# A helical minibinder on the surface of InsK transposase

The starting design was a 66-residue minibinder that laid two helices against a largely helical patch of the bacterial insertion sequence transposase InsK. All structures and effects on binding described here were computed, and none was measured.

Target sequence: MGRKPRTRLKRTPIEGGKRERRKTEIVQELMTEFSLDLLLKAIKLARWTYYYHLKQLDKTDKDQELKAEIQSIFIEHKGNYGYRRIYLELRNRGYLVNHKRVQGLMKVLNLQAKMRQKRK

Starting design: PSPEEIAREALRRARKYERILEEALERAKRGDASPRIRRIIAISTENYIRALITIINYKLAQDENQ

Predicted complex (target, then binder):
Amino acid sequence: MGRKPRTRLKRTPIEGGKRERRKTEIVQELMTEFSLDLLLKAIKLARWTYYYHLKQLDKTDKDQELKAEIQSIFIEHKGNYGYRRIYLELRNRGYLVNHKRVQGLMKVLNLQAKMRQKRK
Amino acid sequence: PSPEEIAREALRRARKYERILEEALERAKRGDASPRIRRIIAISTENYIRALITIINYKLAQDENQ
């Protein structure tokens, strides 16, 4: 979506969020050594905007470990496992998840078993 | 100088002014409100912010090279 139109109907929906998300990541990295207040002044980012994007990053990170593990299992079994088998493998590895959450995450990841996967 | 060299110098400046600012703020907390301390705080803050801007812009530019 390489759109730069001057139309008022819609701005690029990701443009503001992606840049502010990246600014938030940079501030998180730098605040380990430098003052948060001065970092926010330097990038002209409102404090509430920073906390909003930080919250979105944290939400994504909480799912990220599970998503990575699902992908790992899927690749390890050459794309032949559907969500039920992946769910069982996750439980064997000590993850406390239900199969519907696994099914939903596989849909988000666009993973579909090669053979008999019908629905997730 | 290269963008990387500029960013490294900005990092050194940020660390320098961060130390100067913290020391001046500590003196102010102990009651030293002299014009000299106030000036050090103002100058260190401005230079600190300018250095941070340079570092942040460098990091943003690295990511936007996609």

The binder's second helix made most of the contacts. Its Tyr48, Ile49, Leu52, Ile53, Ile55 and Ile56 covered a hydrophobic strip formed by the target's Ile26, Leu30, Phe34, Leu38, Leu39, Ala42 and Ile43. Further along, binder Lys59, Asp63 and Glu64 formed salt bridges with target Glu29, Arg22 and Arg19, respectively. From the first helix, Leu11, Ala14 and Arg15 gathered around Phe34 in a target loop, with Arg15 also pairing with target Glu33.

Each design was made by editing the best sequence so far, called the parent sequence.

## The face of the second helix

The first design changed tyrosine 48 to phenylalanine and aspartate 63 to asparagine, and predicted affinity decreased. Tyr48 had hydrogen-bonded to the backbone of target Ser35, and Asp63 had paired with target Arg22. The edits removed the hydroxyl and the charge behind those interactions, but the model could not place the binder reliably, so the new contacts were unknown.

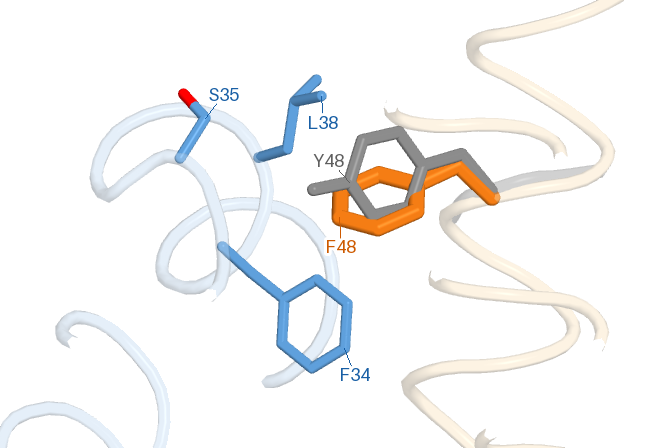
Tyrosine 48 to phenylalanine beside target Phe34, Ser35 and Leu38, with the old side chain gray, the new one orange and the target's residues blue. Here and below, any dashes link polar atoms that lie close in one sampled model; the text counts only contacts that most of the models share.

Tyrosine 48 to phenylalanine alone also made the design less likely to bind, by the model, and left its placement uncertain. Phenylalanine kept the ring that had rested on target Phe34 and Leu38, which suggested that the hydroxyl's bond to the Ser35 backbone mattered in its own right.

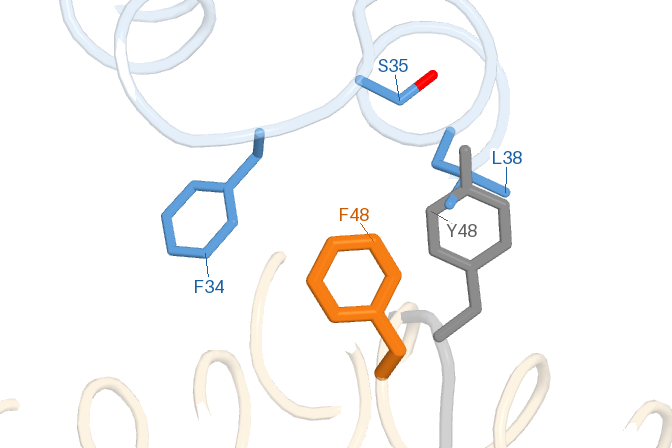
Tyrosine 48 to phenylalanine, with target Phe34, Ser35 and Leu38.

With isoleucine 56 to serine and leucine 60 to methionine, predicted affinity fell. Ile56 had touched target Ile26 and Ile43, while Leu60 had lain against target Arg22, Lys23 and Ile26. No dependable structure emerged. A small polar serine was probably a poor cover for hydrophobic side chains, though the methionine could have contributed.

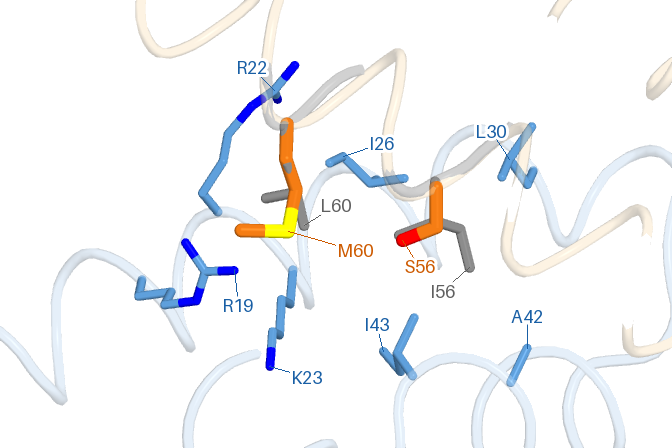
Isoleucine 56 to serine and leucine 60 to methionine, overlaid on the parent's pose near target Arg22, Lys23, Ile26 and Ile43.

Changing lysine 59 to arginine left predicted affinity about the same, and the edit was not kept. Lys59 had stretched across target Ile26 and Leu30 to pair with Glu29. Arginine also offered a long, positively charged side chain, but the structure was too uncertain to show whether it did the same job.

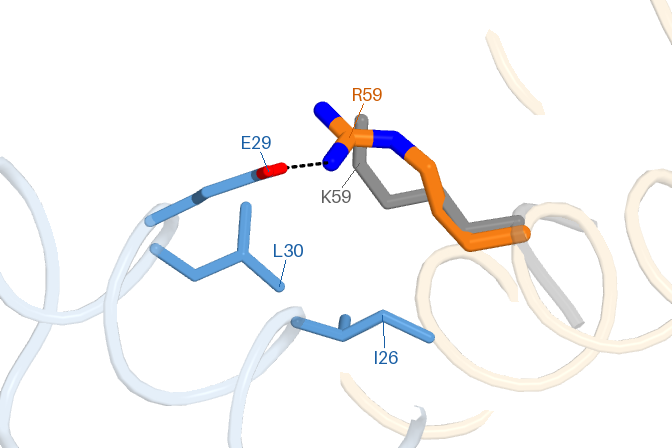
Lysine 59 to arginine, with target Ile26, Glu29 and Leu30.

A design combining leucine 21 to tryptophan with isoleucine 55 to methionine was less likely to bind, by the model. Leu21, on the first helix, had only grazed target Leu38, whereas Ile55 had sat against target Leu30. The bulky indole or the more flexible methionine may have disturbed the fit, but there was no trustworthy placement to inspect.

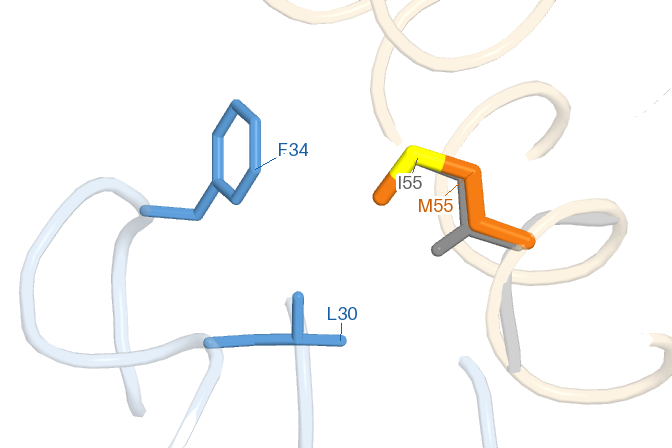
Isoleucine 55 to methionine, overlaid on the parent's pose beside target Leu30 and Phe34.

## Around the target's Glu33 and Ala42

Glutamate 18 to lysine increased predicted affinity greatly, and this design became the parent sequence. Glu18 had brushed target Glu33, putting like charges close together, whereas Lys18 donated a hydrogen bond to that residue's backbone. The gain plausibly came from both the new bond and relief of repulsion. Elsewhere, binder Ile56 exchanged its contact with target Ile26 for one with Ala42.

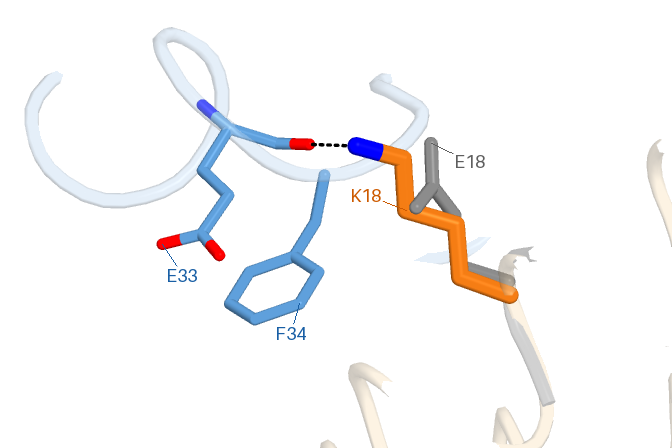
Glutamate 18 to lysine, with target Glu33 and Phe34.

Arginine 19 to lysine together with isoleucine 49 to leucine gave a design more likely to bind, by the model, and both edits were carried forward. Binder position 19 had no lasting contact in either form. Leu49 still met target Lys41 and Ala42 but let go of Leu38, and binder Tyr48 now also pressed against target Ser35. Leucine may have let the helix settle better, although neither edit was tested alone.

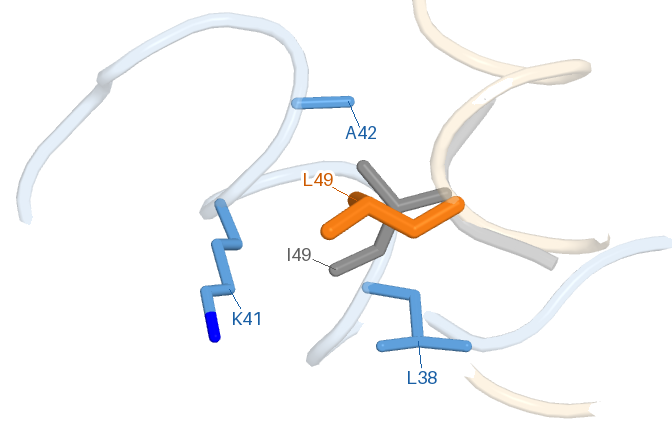
Isoleucine 49 to leucine, with target Leu38, Lys41 and Ala42.

After isoleucine 56 to lysine, predicted affinity dropped sharply. Ile56 had been nestled against target Ala42 and Ile43, and the model found no convincing arrangement for its replacement. As with the earlier serine, the likely difficulty was a polar group facing a nonpolar surface, here with the added cost of burying a charge.

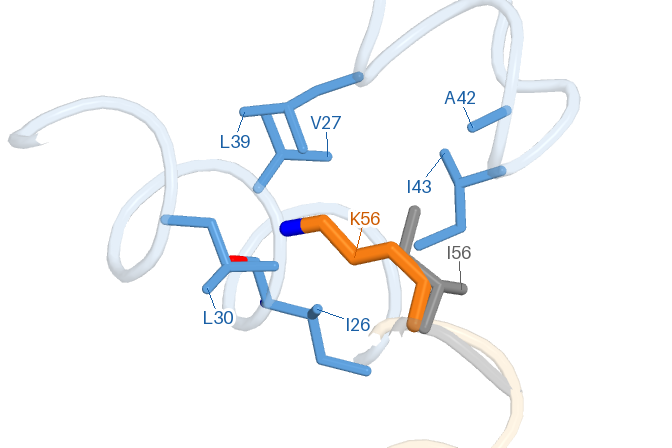
Isoleucine 56 to lysine, overlaid on the parent's pose among target Ile26, Leu30, Leu39, Ala42 and Ile43.

## The middle of the interface and its surroundings

Leucine 11 to methionine and leucine 52 to isoleucine made the design far less likely to bind, by the model. Both leucines had touched target Phe34, and Leu52 had also reached Leu38 and Leu39. The new contacts could not be established. Isoleucine branches closer to the backbone and may have fitted this spot poorly, but its effect could not be separated from the methionine's.

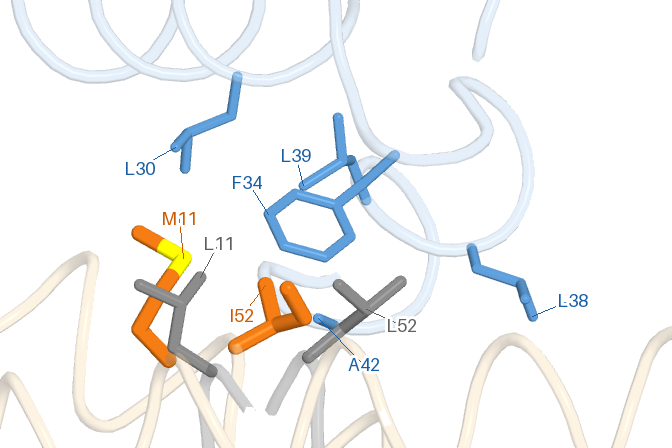
Leucine 52 to isoleucine and leucine 11 to methionine, with target Leu30, Phe34, Leu38, Leu39 and Ala42.

When asparagine 47 to glutamate was paired with asparagine 57 to glutamine, predicted affinity hardly moved, and the parent sequence stayed. Neither position engaged the target steadily before or after, which probably explained why even a new charge was tolerated.

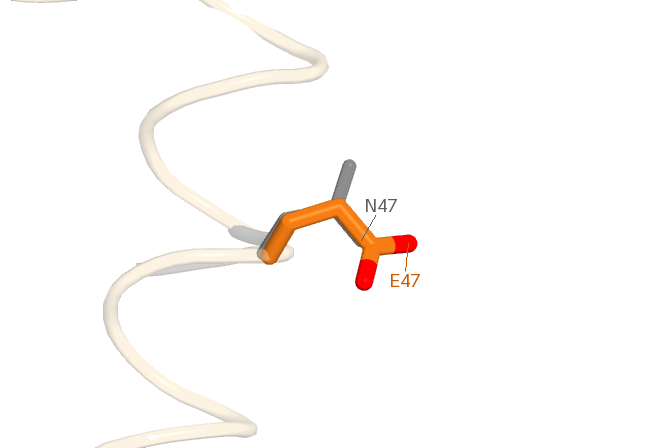
Asparagine 47 to glutamate, with no target residue near enough to draw.

Threonine 54 to proline left the design about as likely to bind, by the model, and was not adopted. Neither residue held a contact with the target. Proline usually strains a helix because it lacks a backbone hydrogen-bond donor, so this result was weak assurance that the fold would tolerate it.

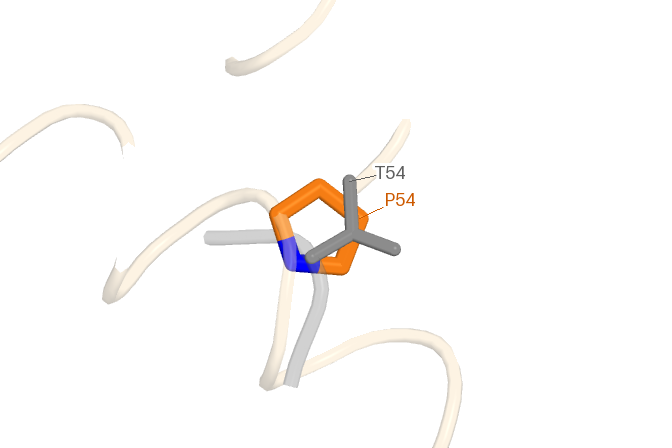
Threonine 54 to proline, with no target residue close enough to show.

With leucine 52 to lysine and glutamine 66 to glutamate, predicted affinity decreased steeply. The binder sat differently: where Leu52 had met target Phe34, Leu38 and Leu39, Lys52 lay against Leu30 and formed a salt bridge with Glu33. Binder position 66 had no stable contact either way. The new ion pair apparently could not make up for the lost hydrophobic packing.

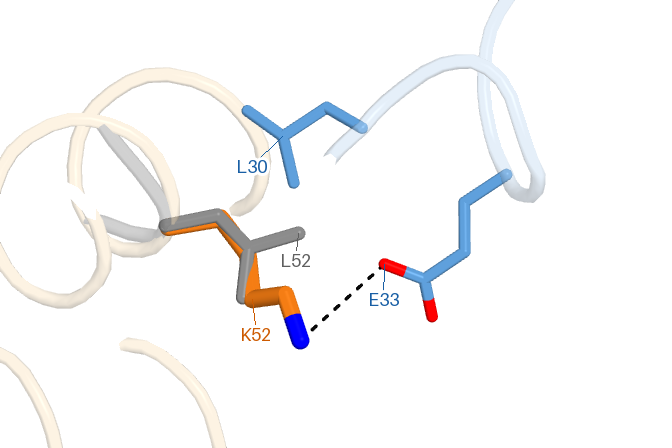
Leucine 52 to lysine near target Leu30 and Glu33, with the parent binder overlaid on the new pose.

The next design carried leucine 52 to asparagine and glutamine 66 to arginine, and the model made it much less likely to bind. Its position on the target was unresolved. Since Gln66 had made no regular contact, suspicion fell on the short, polar asparagine, an unlikely partner for target Phe34, Leu38 and Leu39.

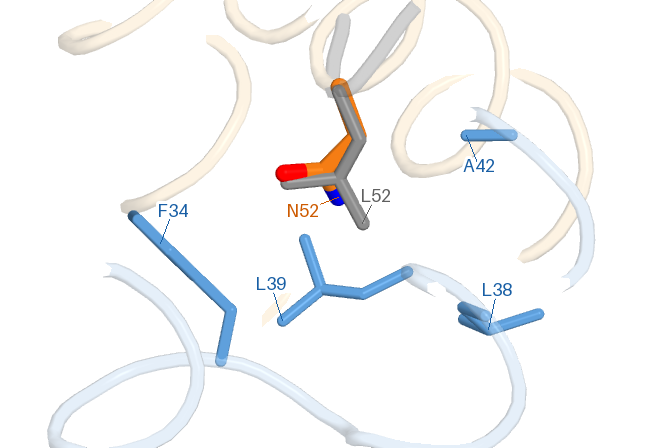
Leucine 52 to asparagine, overlaid on the parent's pose beside target Phe34, Leu38, Leu39 and Ala42.

Serine 44 to alanine made no appreciable difference to predicted affinity and was left behind. Alanine generally favors helices, but neither side chain had a consistent partner on the target.

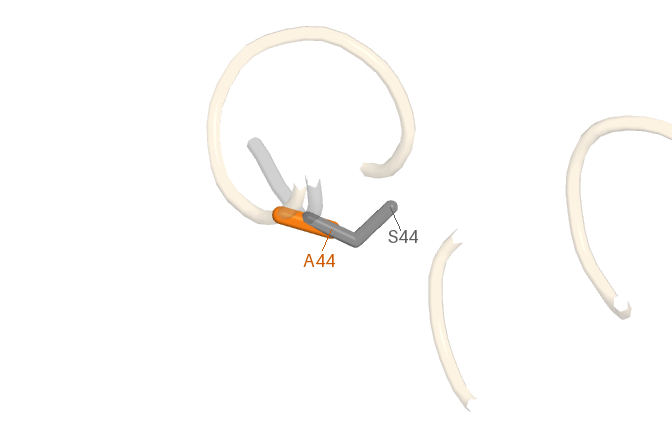
Serine 44 to alanine, with no target residue within drawing distance.

Combining leucine 52 to lysine with isoleucine 53 to valine brought a large decrease in predicted affinity. Leu52 had occupied the middle of the hydrophobic strip, and Ile53 had covered target Ala42. No reliable complex was obtained. Valine may have weakened the Ala42 contact, but the lysine, shared with an earlier steep loss, was the likelier cause.

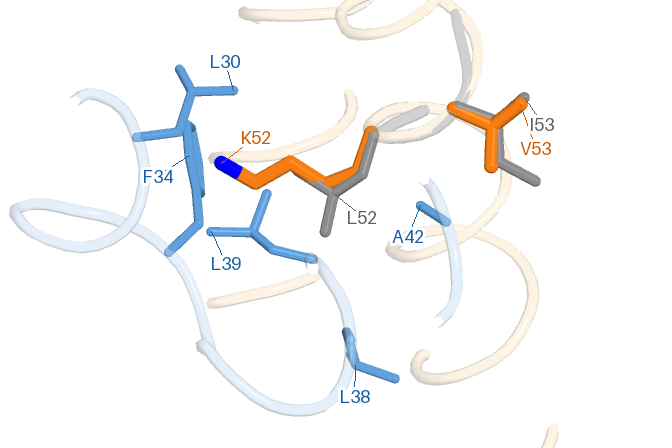
Leucine 52 to lysine and isoleucine 53 to valine, overlaid on the parent's pose near target Leu30, Phe34, Leu38, Leu39 and Ala42.

## Across the hydrophobic strip to the target's Arg22

Leucine 11 to valine with isoleucine 56 to valine increased predicted affinity, and both edits entered the parent sequence. Val11 only skimmed target Phe34, on which Leu11 had rested. Val56 kept the contacts with target Ala42 and Ile43, and binder Leu60 now reached Ile43 too. Smaller, still hydrophobic side chains may have allowed a closer fit, though the credit belonged to the pair.

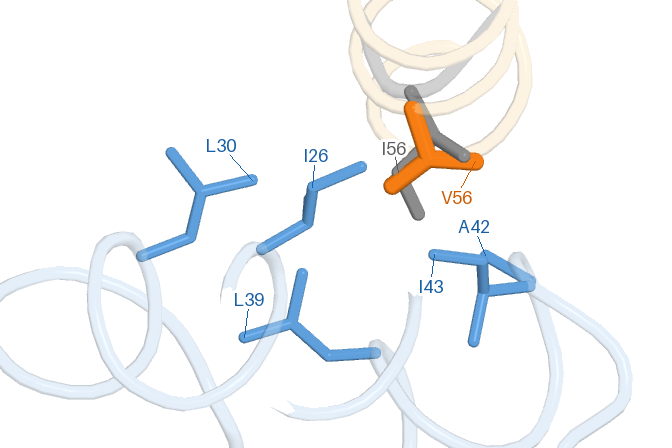
Isoleucine 56 to valine, with target Ile26, Leu30, Leu39, Ala42 and Ile43.

The single edit of leucine 52 to glutamine left the design far less likely to bind, by the model. Gln52 still touched target Leu38 and Leu39 and even hydrogen-bonded to the Leu39 backbone, while binder Leu49 regained target Leu38. Position 52 lost its contact with target Phe34, however. That loss, together with the cost of stripping water from an amide, probably outweighed the additions.

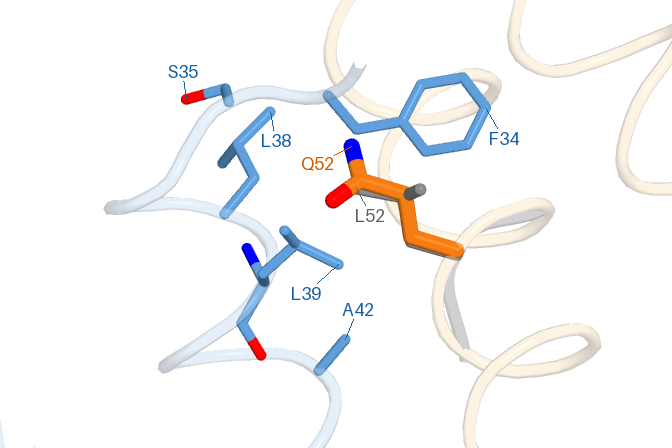
Leucine 52 to glutamine, with target Phe34, Ser35, Leu38, Leu39 and Ala42.

For arginine 15 to isoleucine plus leucine 52 to isoleucine, predicted affinity fell a long way. Arg15 had lain against target Glu33 and Phe34 and made a salt bridge that isoleucine could not form, and the binder's placement was now doubtful. Both designs containing Ile52 had fared badly, suggesting that leucine's shape mattered, although each carried a second interface edit.

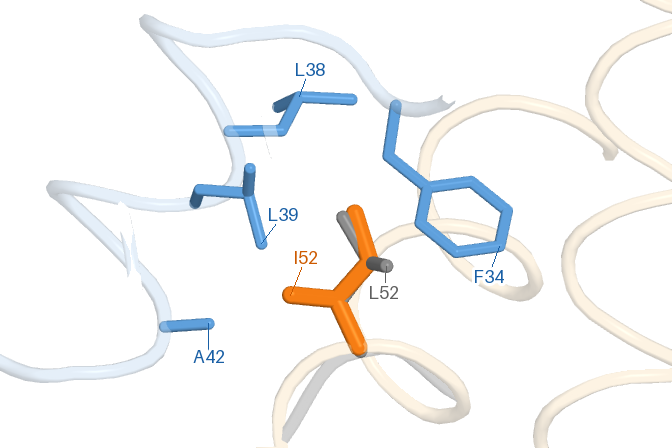
Leucine 52 to isoleucine, overlaid on the parent's pose beside target Phe34, Leu38, Leu39 and Ala42.

Aspartate 63 to glutamate left predicted affinity essentially unchanged and was not retained. The longer acid preserved both the packing and the salt bridge with target Arg22, so this edge of the site seemed to accept either length.

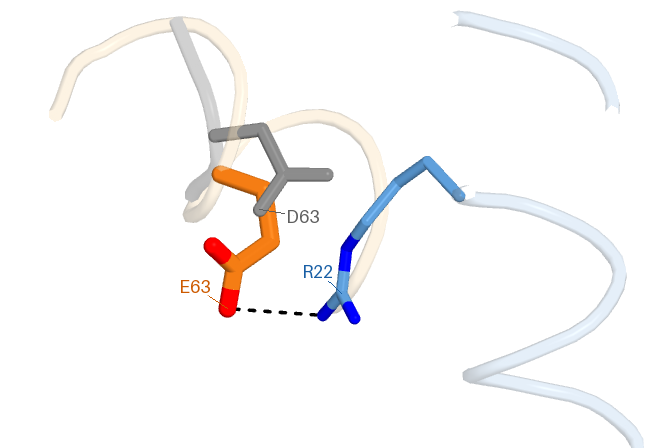
Aspartate 63 to glutamate, with target Arg22.

## The interface as a whole

The best design carried leucine 11 to valine, glutamate 18 to lysine, arginine 19 to lysine, isoleucine 49 to leucine and isoleucine 56 to valine. By the model, it was far more likely to bind than the starting design, and its interface was predicted with confidence.

Final design: PSPEEIAREAVRRARKYKKILEEALERAKRGDASPRIRRIIAISTENYLRALITIVNYKLAQDENQ

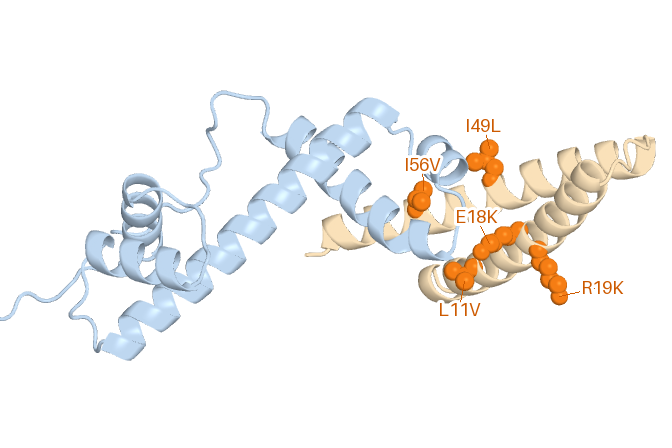
The final complex, with the target pale blue, the binder pale orange and the side chains that differ from the start as orange spheres.

The predictions favored a hydrophobic binder face centered on Leu52, set against target Phe34, Leu38 and Leu39. Around it, the best design placed the aliphatic side chains of Leu49, Ile53, Val56 and Leu60 over target Ala42 and Ile43, with Ile55 on target Leu30. At the rim, the model preferred hydrogen-bond donors for the target's backbone: Tyr48 for target Ser35, and Lys18 for target Glu33. Complementary charges completed the site, with binder Arg15 and Lys59 facing target Glu33 and Glu29, and either acid at binder position 63 facing target Arg22.

The predictions argued against replacing binder Leu52, especially with a polar or charged residue and possibly even with isoleucine. They also disfavored lysine, and probably serine, at position 56, glutamate at position 18, and loss of the Tyr48 hydroxyl.